User: How can a binder grip a site where greasy helix side chains lie beside charged residues and a strand's polar backbone? My target is a bacterial type II toxin-antitoxin mRNA interferase toxin of the RelE/StbE family.

Target: MRTIERSSTFKRDYKHTKANPQHRSDLDALVMKILAALVADQTLPASNRDHALSGQWTGNRECHIKPDLLLVYRKLDHNILRLVRLGSHSELFS

Starting nanobody: QVQLVESGGGLVQAEGSLRLSCLVSGDFRYILSLGWYRQAPGKQREFVARISSDGSTEYADSVRGRFTISKDNSKKTLYLQMGSLQPEDTAVYYCRLEKLDSYWGQGTQVTVSS

A model of the two together, with the target as the first chain:
């Protein structure tokens, strides 16, 4: 099971997202369900559209917590799950 | 908001047994794992045992077969049963809870005399 490591930007993203009424009630449950699978190196369901990123994001992956709520993450060695960003496509990639 | 309070440390003779407890208070939802770490004087904190949310357990090689990790969800308590204790097991033992953040207890001293 991997150790979770959060970037300072991710911590800010999480607080920002939690303040959004559309996410306030279900963010914790949805995020933690995905993290439980990722730390155990389990395959995510197809609905999460988990995939590798390219370009300036090479080495990172993204998955969809919701259709327009994305988690950007990185697995390091066999030991670390690094949480990089959380937000809508426009917030992260505009 | 999670707090961890360890208890059960103390002095014990070699080959003795001791049971550590860790009371978890606050938000008990979405726990990924609970575990024990230890730190001897002049050494780095090291992994001892972990129980994951799916019930699987993991032990450091140095304690496998001598220590048993367990939890009681109704009491929100994590346990470490330590048997066949040796002077090398002397350390401060820390409870750890892994959620989105990691949470640590204050530690409890275990001293094994020869």
């Amino acid at each position: 099971m991997r150790t979770i490591e959060r970037s300072s930007t991710f911590k800010r993203d999480y607080k920002h997202t939690k303040a959004n009424p559309q996410h306030r009630s279900d963010l914790d449950a949805l995020v933690m369900k995905i993290l439980a699978a990722l730390v155990a190196d389990q395959t995510l369901p197809a609905s999460n559209r988990d995939h590798a990123l390219s370009g300036q994001w090479t080495g990172n992956r993204e998955c969809h917590i919701k259709p327009d709520l994305l988690l950007v993450y990185r697995k390091l060695d066999h030991n670390i799950l690094r949480l990089v960003r959380l937000g809508s496509h426009s917030e992260l990639f505009s | 908001q999670v707090q961890l309070v360890e208890s059960g440390g103390g002095l014990v003779q070699a080959e003795g047994s001791l049971r550590l407890s860790c009371l978890v208070s606050g938000d008990f939802r979405y726990i990924l794992s609970l575990g024990w770490y230890r730190q001897a004087p002049g050494k780095q904190r090291e992994f001892v045992a972990r129980i994951s949310s799916d019930g699987s357990t993991e032990y450091a090689d140095s304690v496998r077969g001598r220590f048993t990790i367990s939890k009681d969800n109704s009491k929100k308590t994590l346990y470490l049963q330590m048997g066949s204790l040796q002077p090398e097991d002397t350390a401060v033992y820390y409870c750890r809870l892994e959620k989105l953040d990691s949470y640590w207890g204050q530690g409890t001293q275990v001293t094994v005399s020869s």

Reply: It must cover nonpolar surface while finding partners for the polar groups it buries. All structures and binding changes here are computed predictions, not observations. Numbering is sequential along each chain, not by antibody convention, and every replacement is in the binder.

User: The first trial makes S53→R in CDR2 and L100→M in CDR3. S53 has no steady contact, while L100 rests against target R6 and Y14. Improvement or regression?

Reply: A large predicted improvement, making this the current lead. R53 hydrogen-bonds to the target's M32 backbone, M100 adds target M32 and L35, and binder E98 meets target M1. Longer, flexible side chains plausibly help reach the helix.

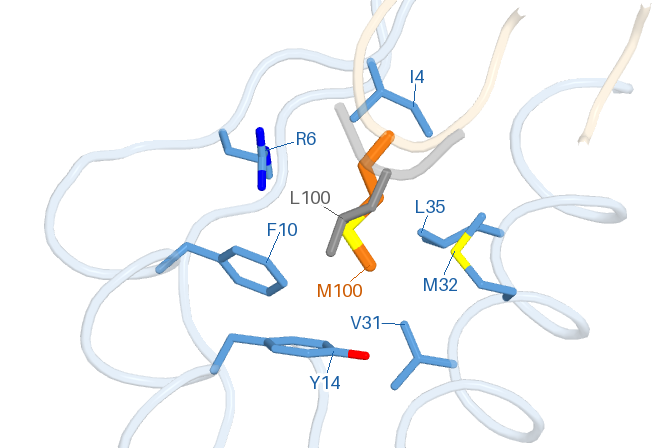
L100→M near target R6, Y14, M32 and L35, with the old side chain gray, the new orange and the target blue. Throughout, dashed lines are the polar contacts of just the one model drawn; the text counts only contacts that most of the models share.

User: How would you describe the impact of S33→Y in CDR1, R50→L in CDR2 and E98→F in CDR3? All three original residues touch target M1.

Reply: Negligible, by prediction, so the lead stays. Y33 and L50 keep that contact, and Y33 adds target V39 and a hydrogen bond to R2's backbone. F98 only grazes target T3, so gains and losses may cancel.

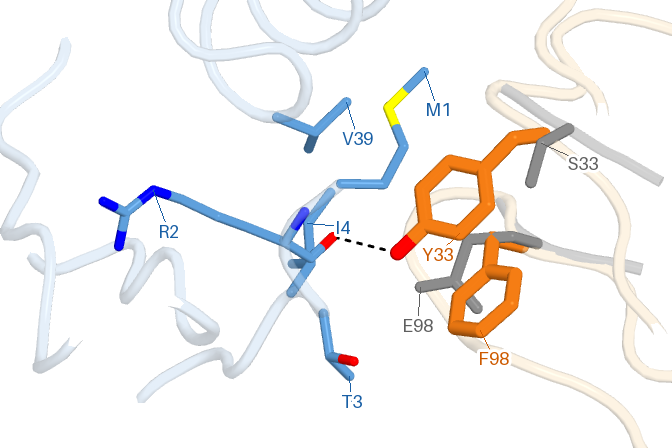
S33→Y and E98→F near target M1, R2, T3 and V39.

User: Can I order Y30→K, L32→G and R53→W without losing binding? In CDR1, Y30 covers target D28, A29 and M32, and L32 covers M32, L35 and A36. R53 bonds to M32's backbone.

Reply: No, predicted binding drops sharply, and no reliable pose emerges. Stripping hydrophobic cover from the helix could be responsible, as could tryptophan's bulk.

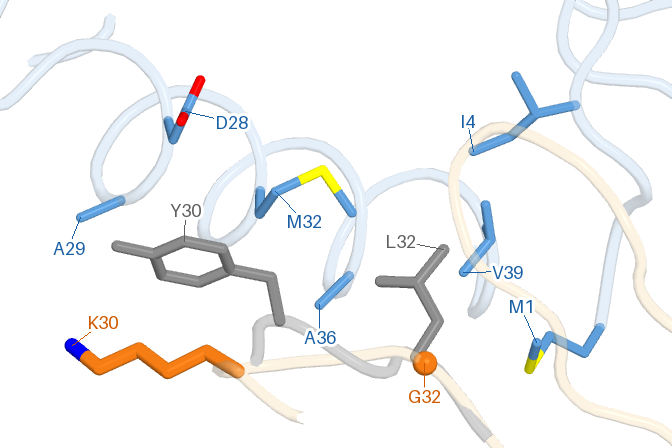
L32→G and Y30→K overlaid on the lead's pose, near target D28, M32 and A36.

User: Would R50→F, R96→T and D101→E compromise the hold? R50 touches target M1, while in CDR3, R96 grazes T3 and D101 forms a salt bridge with R6.

Reply: Yes, severely, in the prediction. The binder's placement becomes uncertain, so no single replacement can be blamed.

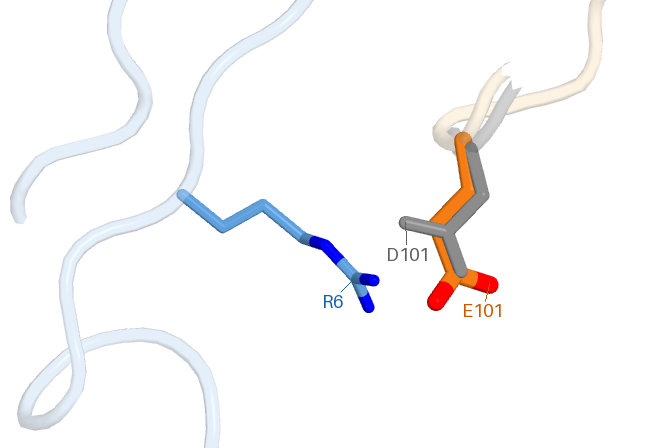
D101→E overlaid on the lead's pose, beside target R6.

User: Help me understand how M100→L alone affects recognition. Methionine contacts target R6, Y14, M32 and L35.

Reply: Predicted recognition suffers. Leucine keeps only R6 and Y14, and binder E98 loses target M1. In this background, unbranched methionine seems better at reaching the helix.

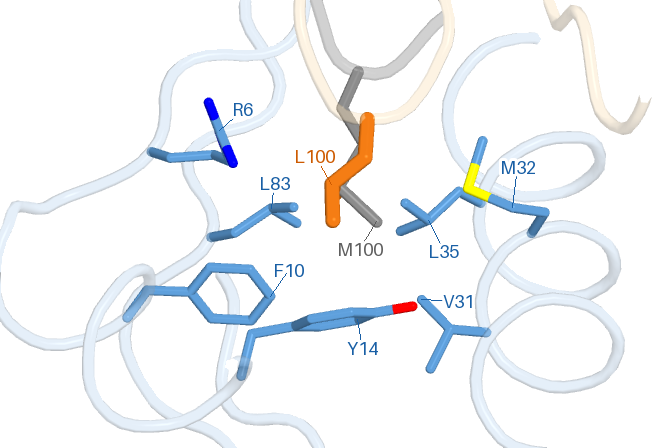
M100→L near target R6, Y14, M32 and L35.

User: Do S33→G, R53→N and M100→L improve on the current lead? S33 touches target M1, R53 bonds to M32's backbone, and M100 spans R6, Y14, M32 and L35.

Reply: They are a predicted regression. G33 hardly reaches M1, N53 has no steady partner, and L100 loses M32 and L35. That probably outweighs a new hydrogen bond from binder E58 to the target's M1 backbone.

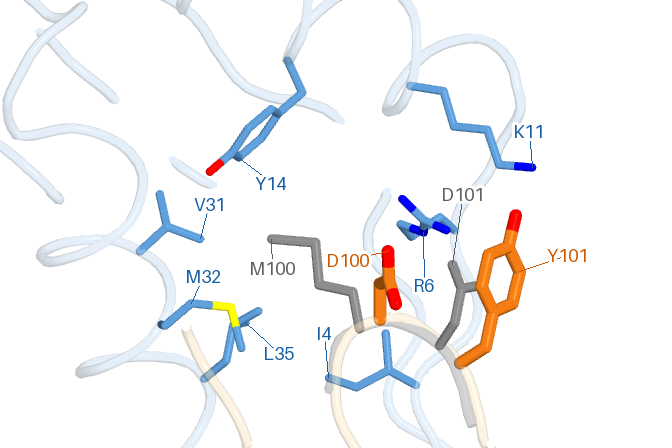
M100→D and D101→Y overlaid on the lead's pose, near target R6, Y14 and M32.

User: That skips a trial. Just before those three replacements come R96→S, M100→D and D101→Y, on the same lead. R96 grazes target T3, M100 has the contacts just described, and D101 pairs with R6. What is their impact?

Reply: Strongly negative, by prediction, with no dependable pose. Putting a charge among hydrophobic residues while removing a salt bridge is plausibly costly. Neither this set nor the one with S33→G, R53→N and M100→L is kept.

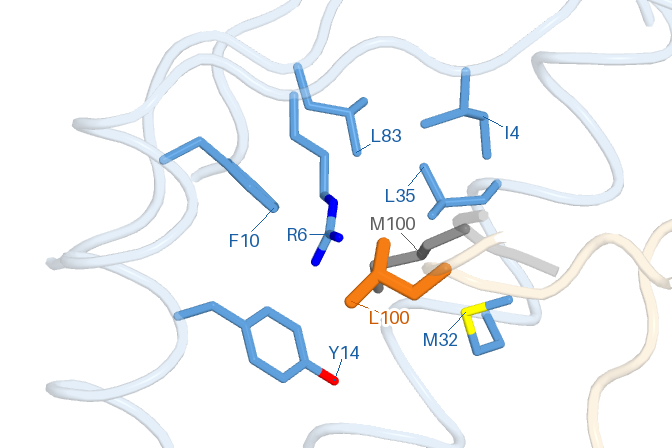
M100→L, from the set with S33→G and R53→N, near target R6, Y14 and M32.

User: Can I safely order Y30→F, S33→P and, in CDR2, S52→G? Y30 lies on target D28, A29 and M32, S33 touches M1, and S52 brushes it.

Reply: No, binding is expected to fall steeply, and the pose is unresolved. Proline and glycine may disturb the loops' shapes, though the lost tyrosine hydroxyl could also matter.

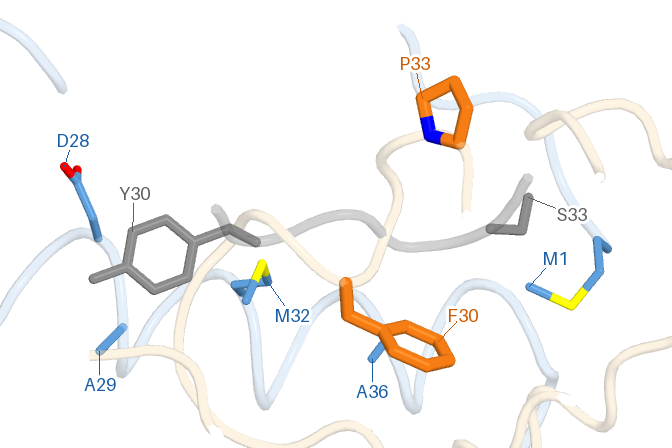
Y30→F and S33→P near target M1, D28, A29 and M32.

User: Would R53→F alone loosen the hold? Arginine bonds to the target's M32 backbone.

Reply: Yes, the modelled hold weakens. Phenylalanine rests on target A36, and binder R50 and E98 lose target M1. A ring that cannot donate the hydrogen bond appears a poor substitute.

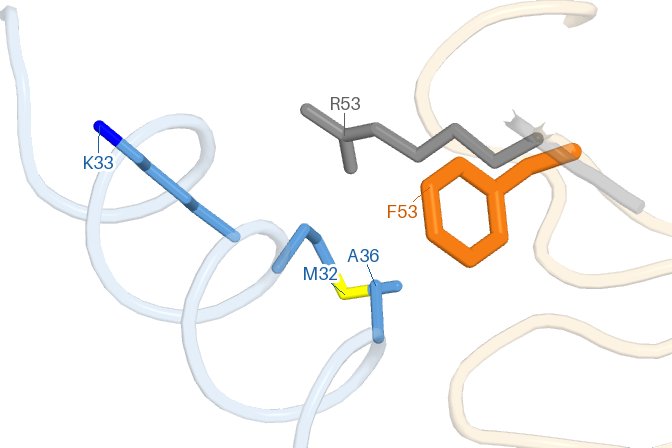
R53→F near target M32, K33 and A36.

User: What do S33→R, S52→R and D54→G do to recognition? S33 contacts target M1, while S52 and D54 just brush M1 and Q42, respectively.

Reply: Predicted recognition suffers greatly, leaving no trustworthy pose. Two arginines might crowd the target's amino terminus and repel each other.

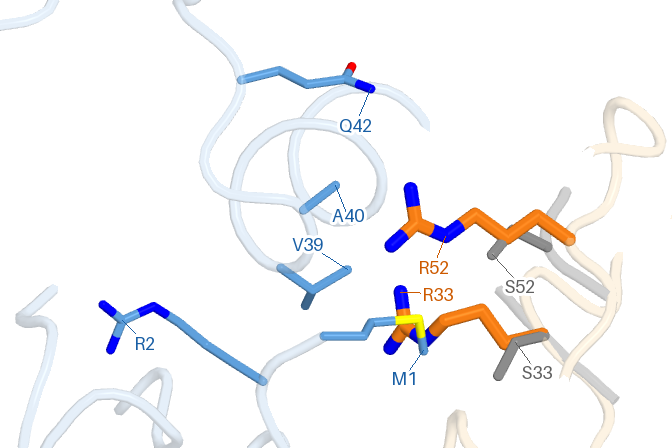
S33→R and S52→R overlaid on the lead's pose, near target M1, R2 and Q42.

User: E98 lies against target M1. Is E98→Q an improvement or a regression?

Reply: A predicted improvement, and it becomes the current lead. Q98 hydrogen-bonds to the target's R2 backbone, and binder R96 now bonds to target T3. Glutamine is about glutamate's size but can also donate hydrogen bonds, which probably suits exposed backbone.

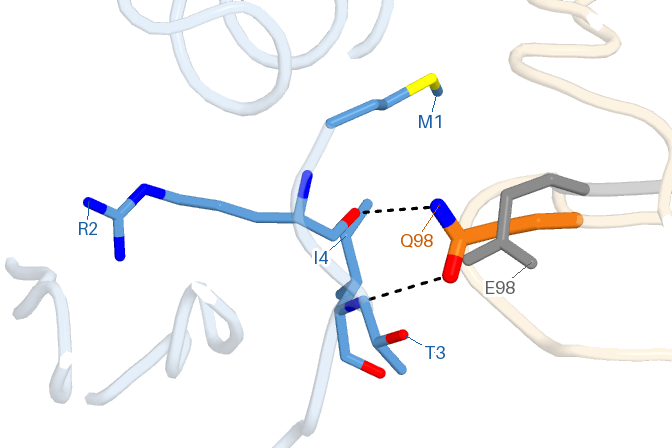
E98→Q near target M1, R2, T3 and I4.

User: How would you rate Y30→H, Q98→W and M100→F? Y30 covers target D28, A29 and M32, Q98 bonds to R2, and M100 contacts R6, Y14, M32, L35 and now L83.

Reply: Very negative, by prediction, without a credible pose. Tryptophan removes the amide, and two rigid rings may fit poorly where flexible chains sat.

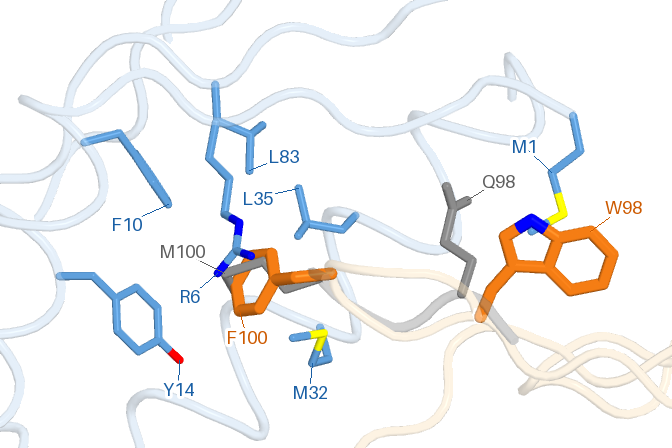
M100→F and Q98→W near target M1, R6, Y14 and L83.

User: R50 touches target M1. Can I order R50→W without worry?

Reply: Yes, predicted binding holds steady, though the lead is unchanged. Tryptophan also touches M1, suggesting this contact needs no positive charge.

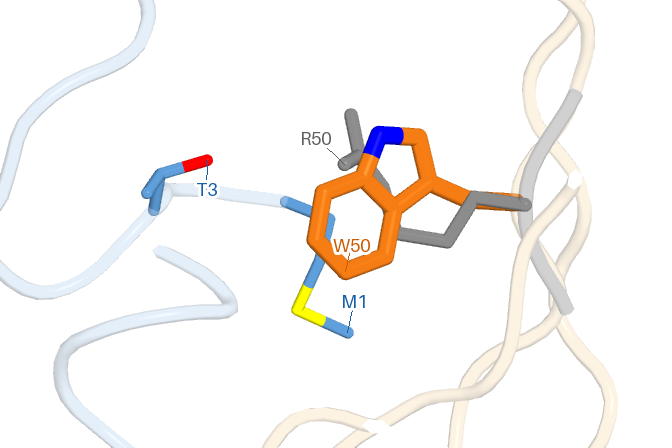
R50→W near target M1 and T3.

User: Would Q98→V, K99→S and M100→L compromise the grip? Q98 bonds to target R2, K99 skims I4 and M32, and M100 contacts R6, Y14, M32, L35 and L83.

Reply: Yes, the computed loss is large. V98 merely touches target M1, S99 still skims, and L100 loses L35 and L83, although binder L32 picks up L35. Losing the hydrogen bonds to target R2 and T3 probably contributes.

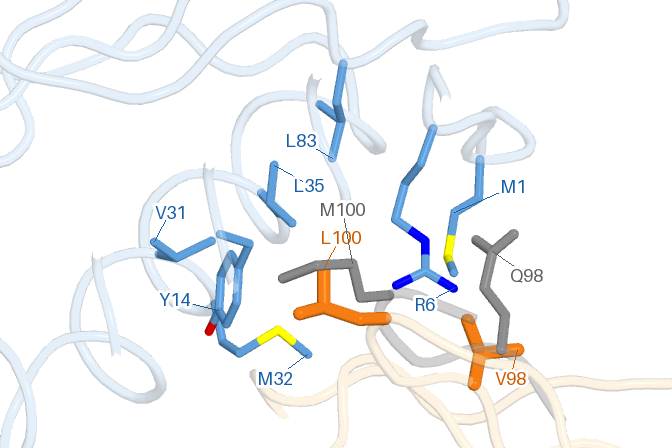
M100→L and Q98→V near target M1, R6, M32 and L35.

User: How do L32→V, R50→A and M100→L affect recognition? L32 currently touches target M32 and A36, R50 touches M1, and M100 has those same partners.

Reply: Predicted recognition improves, and all three enter the current lead. V32 adds target I4, L35 and V39, A50 keeps M1, and L100 keeps R6, Y14 and M32. Binder S52, R53 and S56 gain target M1, K33 and Q42, respectively. Smaller side chains may let the loops settle closer, but no replacement can be credited alone.

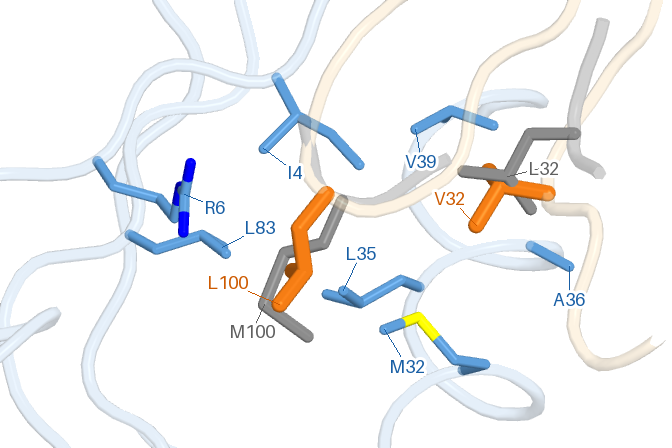
M100→L and L32→V near target I4, M32, L35 and V39.

User: R53 now lies on target K33 and A36, and D101 pairs with R6. Is R53→Y with D101→W a step forward or back?

Reply: Back, by prediction. Y53 shifts to target M32, and W101 rests on R6 without the salt bridge, a likely cost. Binder L100 gains a backbone hydrogen bond to R6 but loses M32, and binder S33 loses M1.

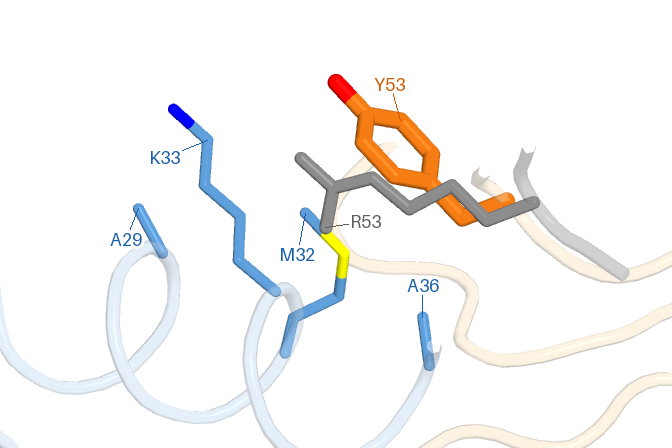
R53→Y near target M32, K33 and A36.

User: What is the impact of E58→M in CDR2 with R96→K? E58 hydrogen-bonds to the target's M1 backbone, and R96 to T3.

Reply: Negative, in the model. K96 keeps its bond, but M58 only nestles against target M1 and A40. Binder Q98, S33 and R53 lose target R2, M1 and A36, respectively. Added nonpolar contact apparently fails to repay those losses.

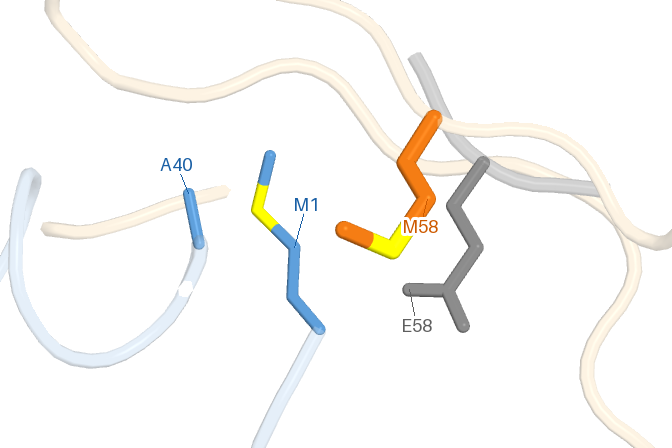
E58→M near target M1 and A40.

User: Can I order I51→R in CDR2 with L100→I and keep binding? I51 grazes target M1, and L100 contacts R6, Y14 and M32.

Reply: No, predicted binding drops. R51 still grazes M1, while I100 trades target Y14 for F10, L35 and L83. These contacts don't clearly explain the decline.

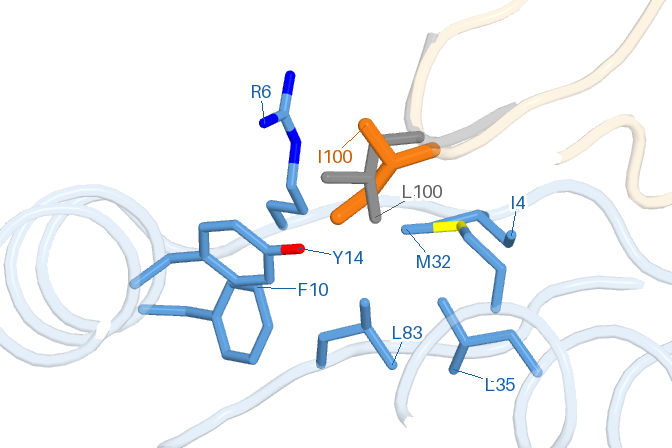
L100→I near target F10, Y14, L35 and L83.

User: Which design comes out best?

Reply: The one carrying L32→V, R50→A, S53→R and E98→Q, with position 100 back to leucine. It is predicted to bind far better than the start, with a confidently modelled interface.

Final nanobody: QVQLVESGGGLVQAEGSLRLSCLVSGDFRYIVSLGWYRQAPGKQREFVAAISRDGSTEYADSVRGRFTISKDNSKKTLYLQMGSLQPEDTAVYYCRLQKLDSYWGQGTQVTVSS

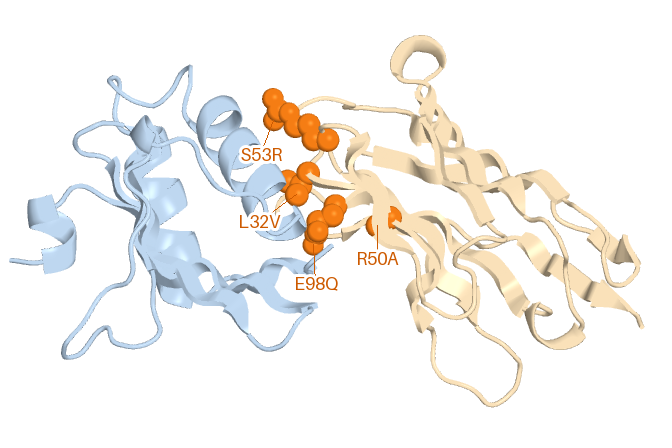
The final complex, with the target pale blue, the binder pale orange and side chains differing from the start as orange spheres.

User: So what does this target want?

Reply: The predictions favor hydrophobic cover around target M32, supplied by binder Y30, a compact V32, and methionine or leucine at 100. Methionine wins the isolated comparison, but leucine serves alongside V32 and A50. At binder position 53, arginine fares better than phenylalanine, whereas position 50 tolerates varied side chains.

They also favor polar partners around that patch: binder Q98 and E58 for the target's amino-terminal backbone, R96 for T3, D54 and S56 for Q42, and D101 for R6.

They discourage combinations that strip CDR1's hydrophobic side chains, put a charge at 100, crowd target M1 with arginines, or trade polar anchors for nonpolar bulk. Most of these warnings rest on grouped replacements, so the individual causes remain uncertain.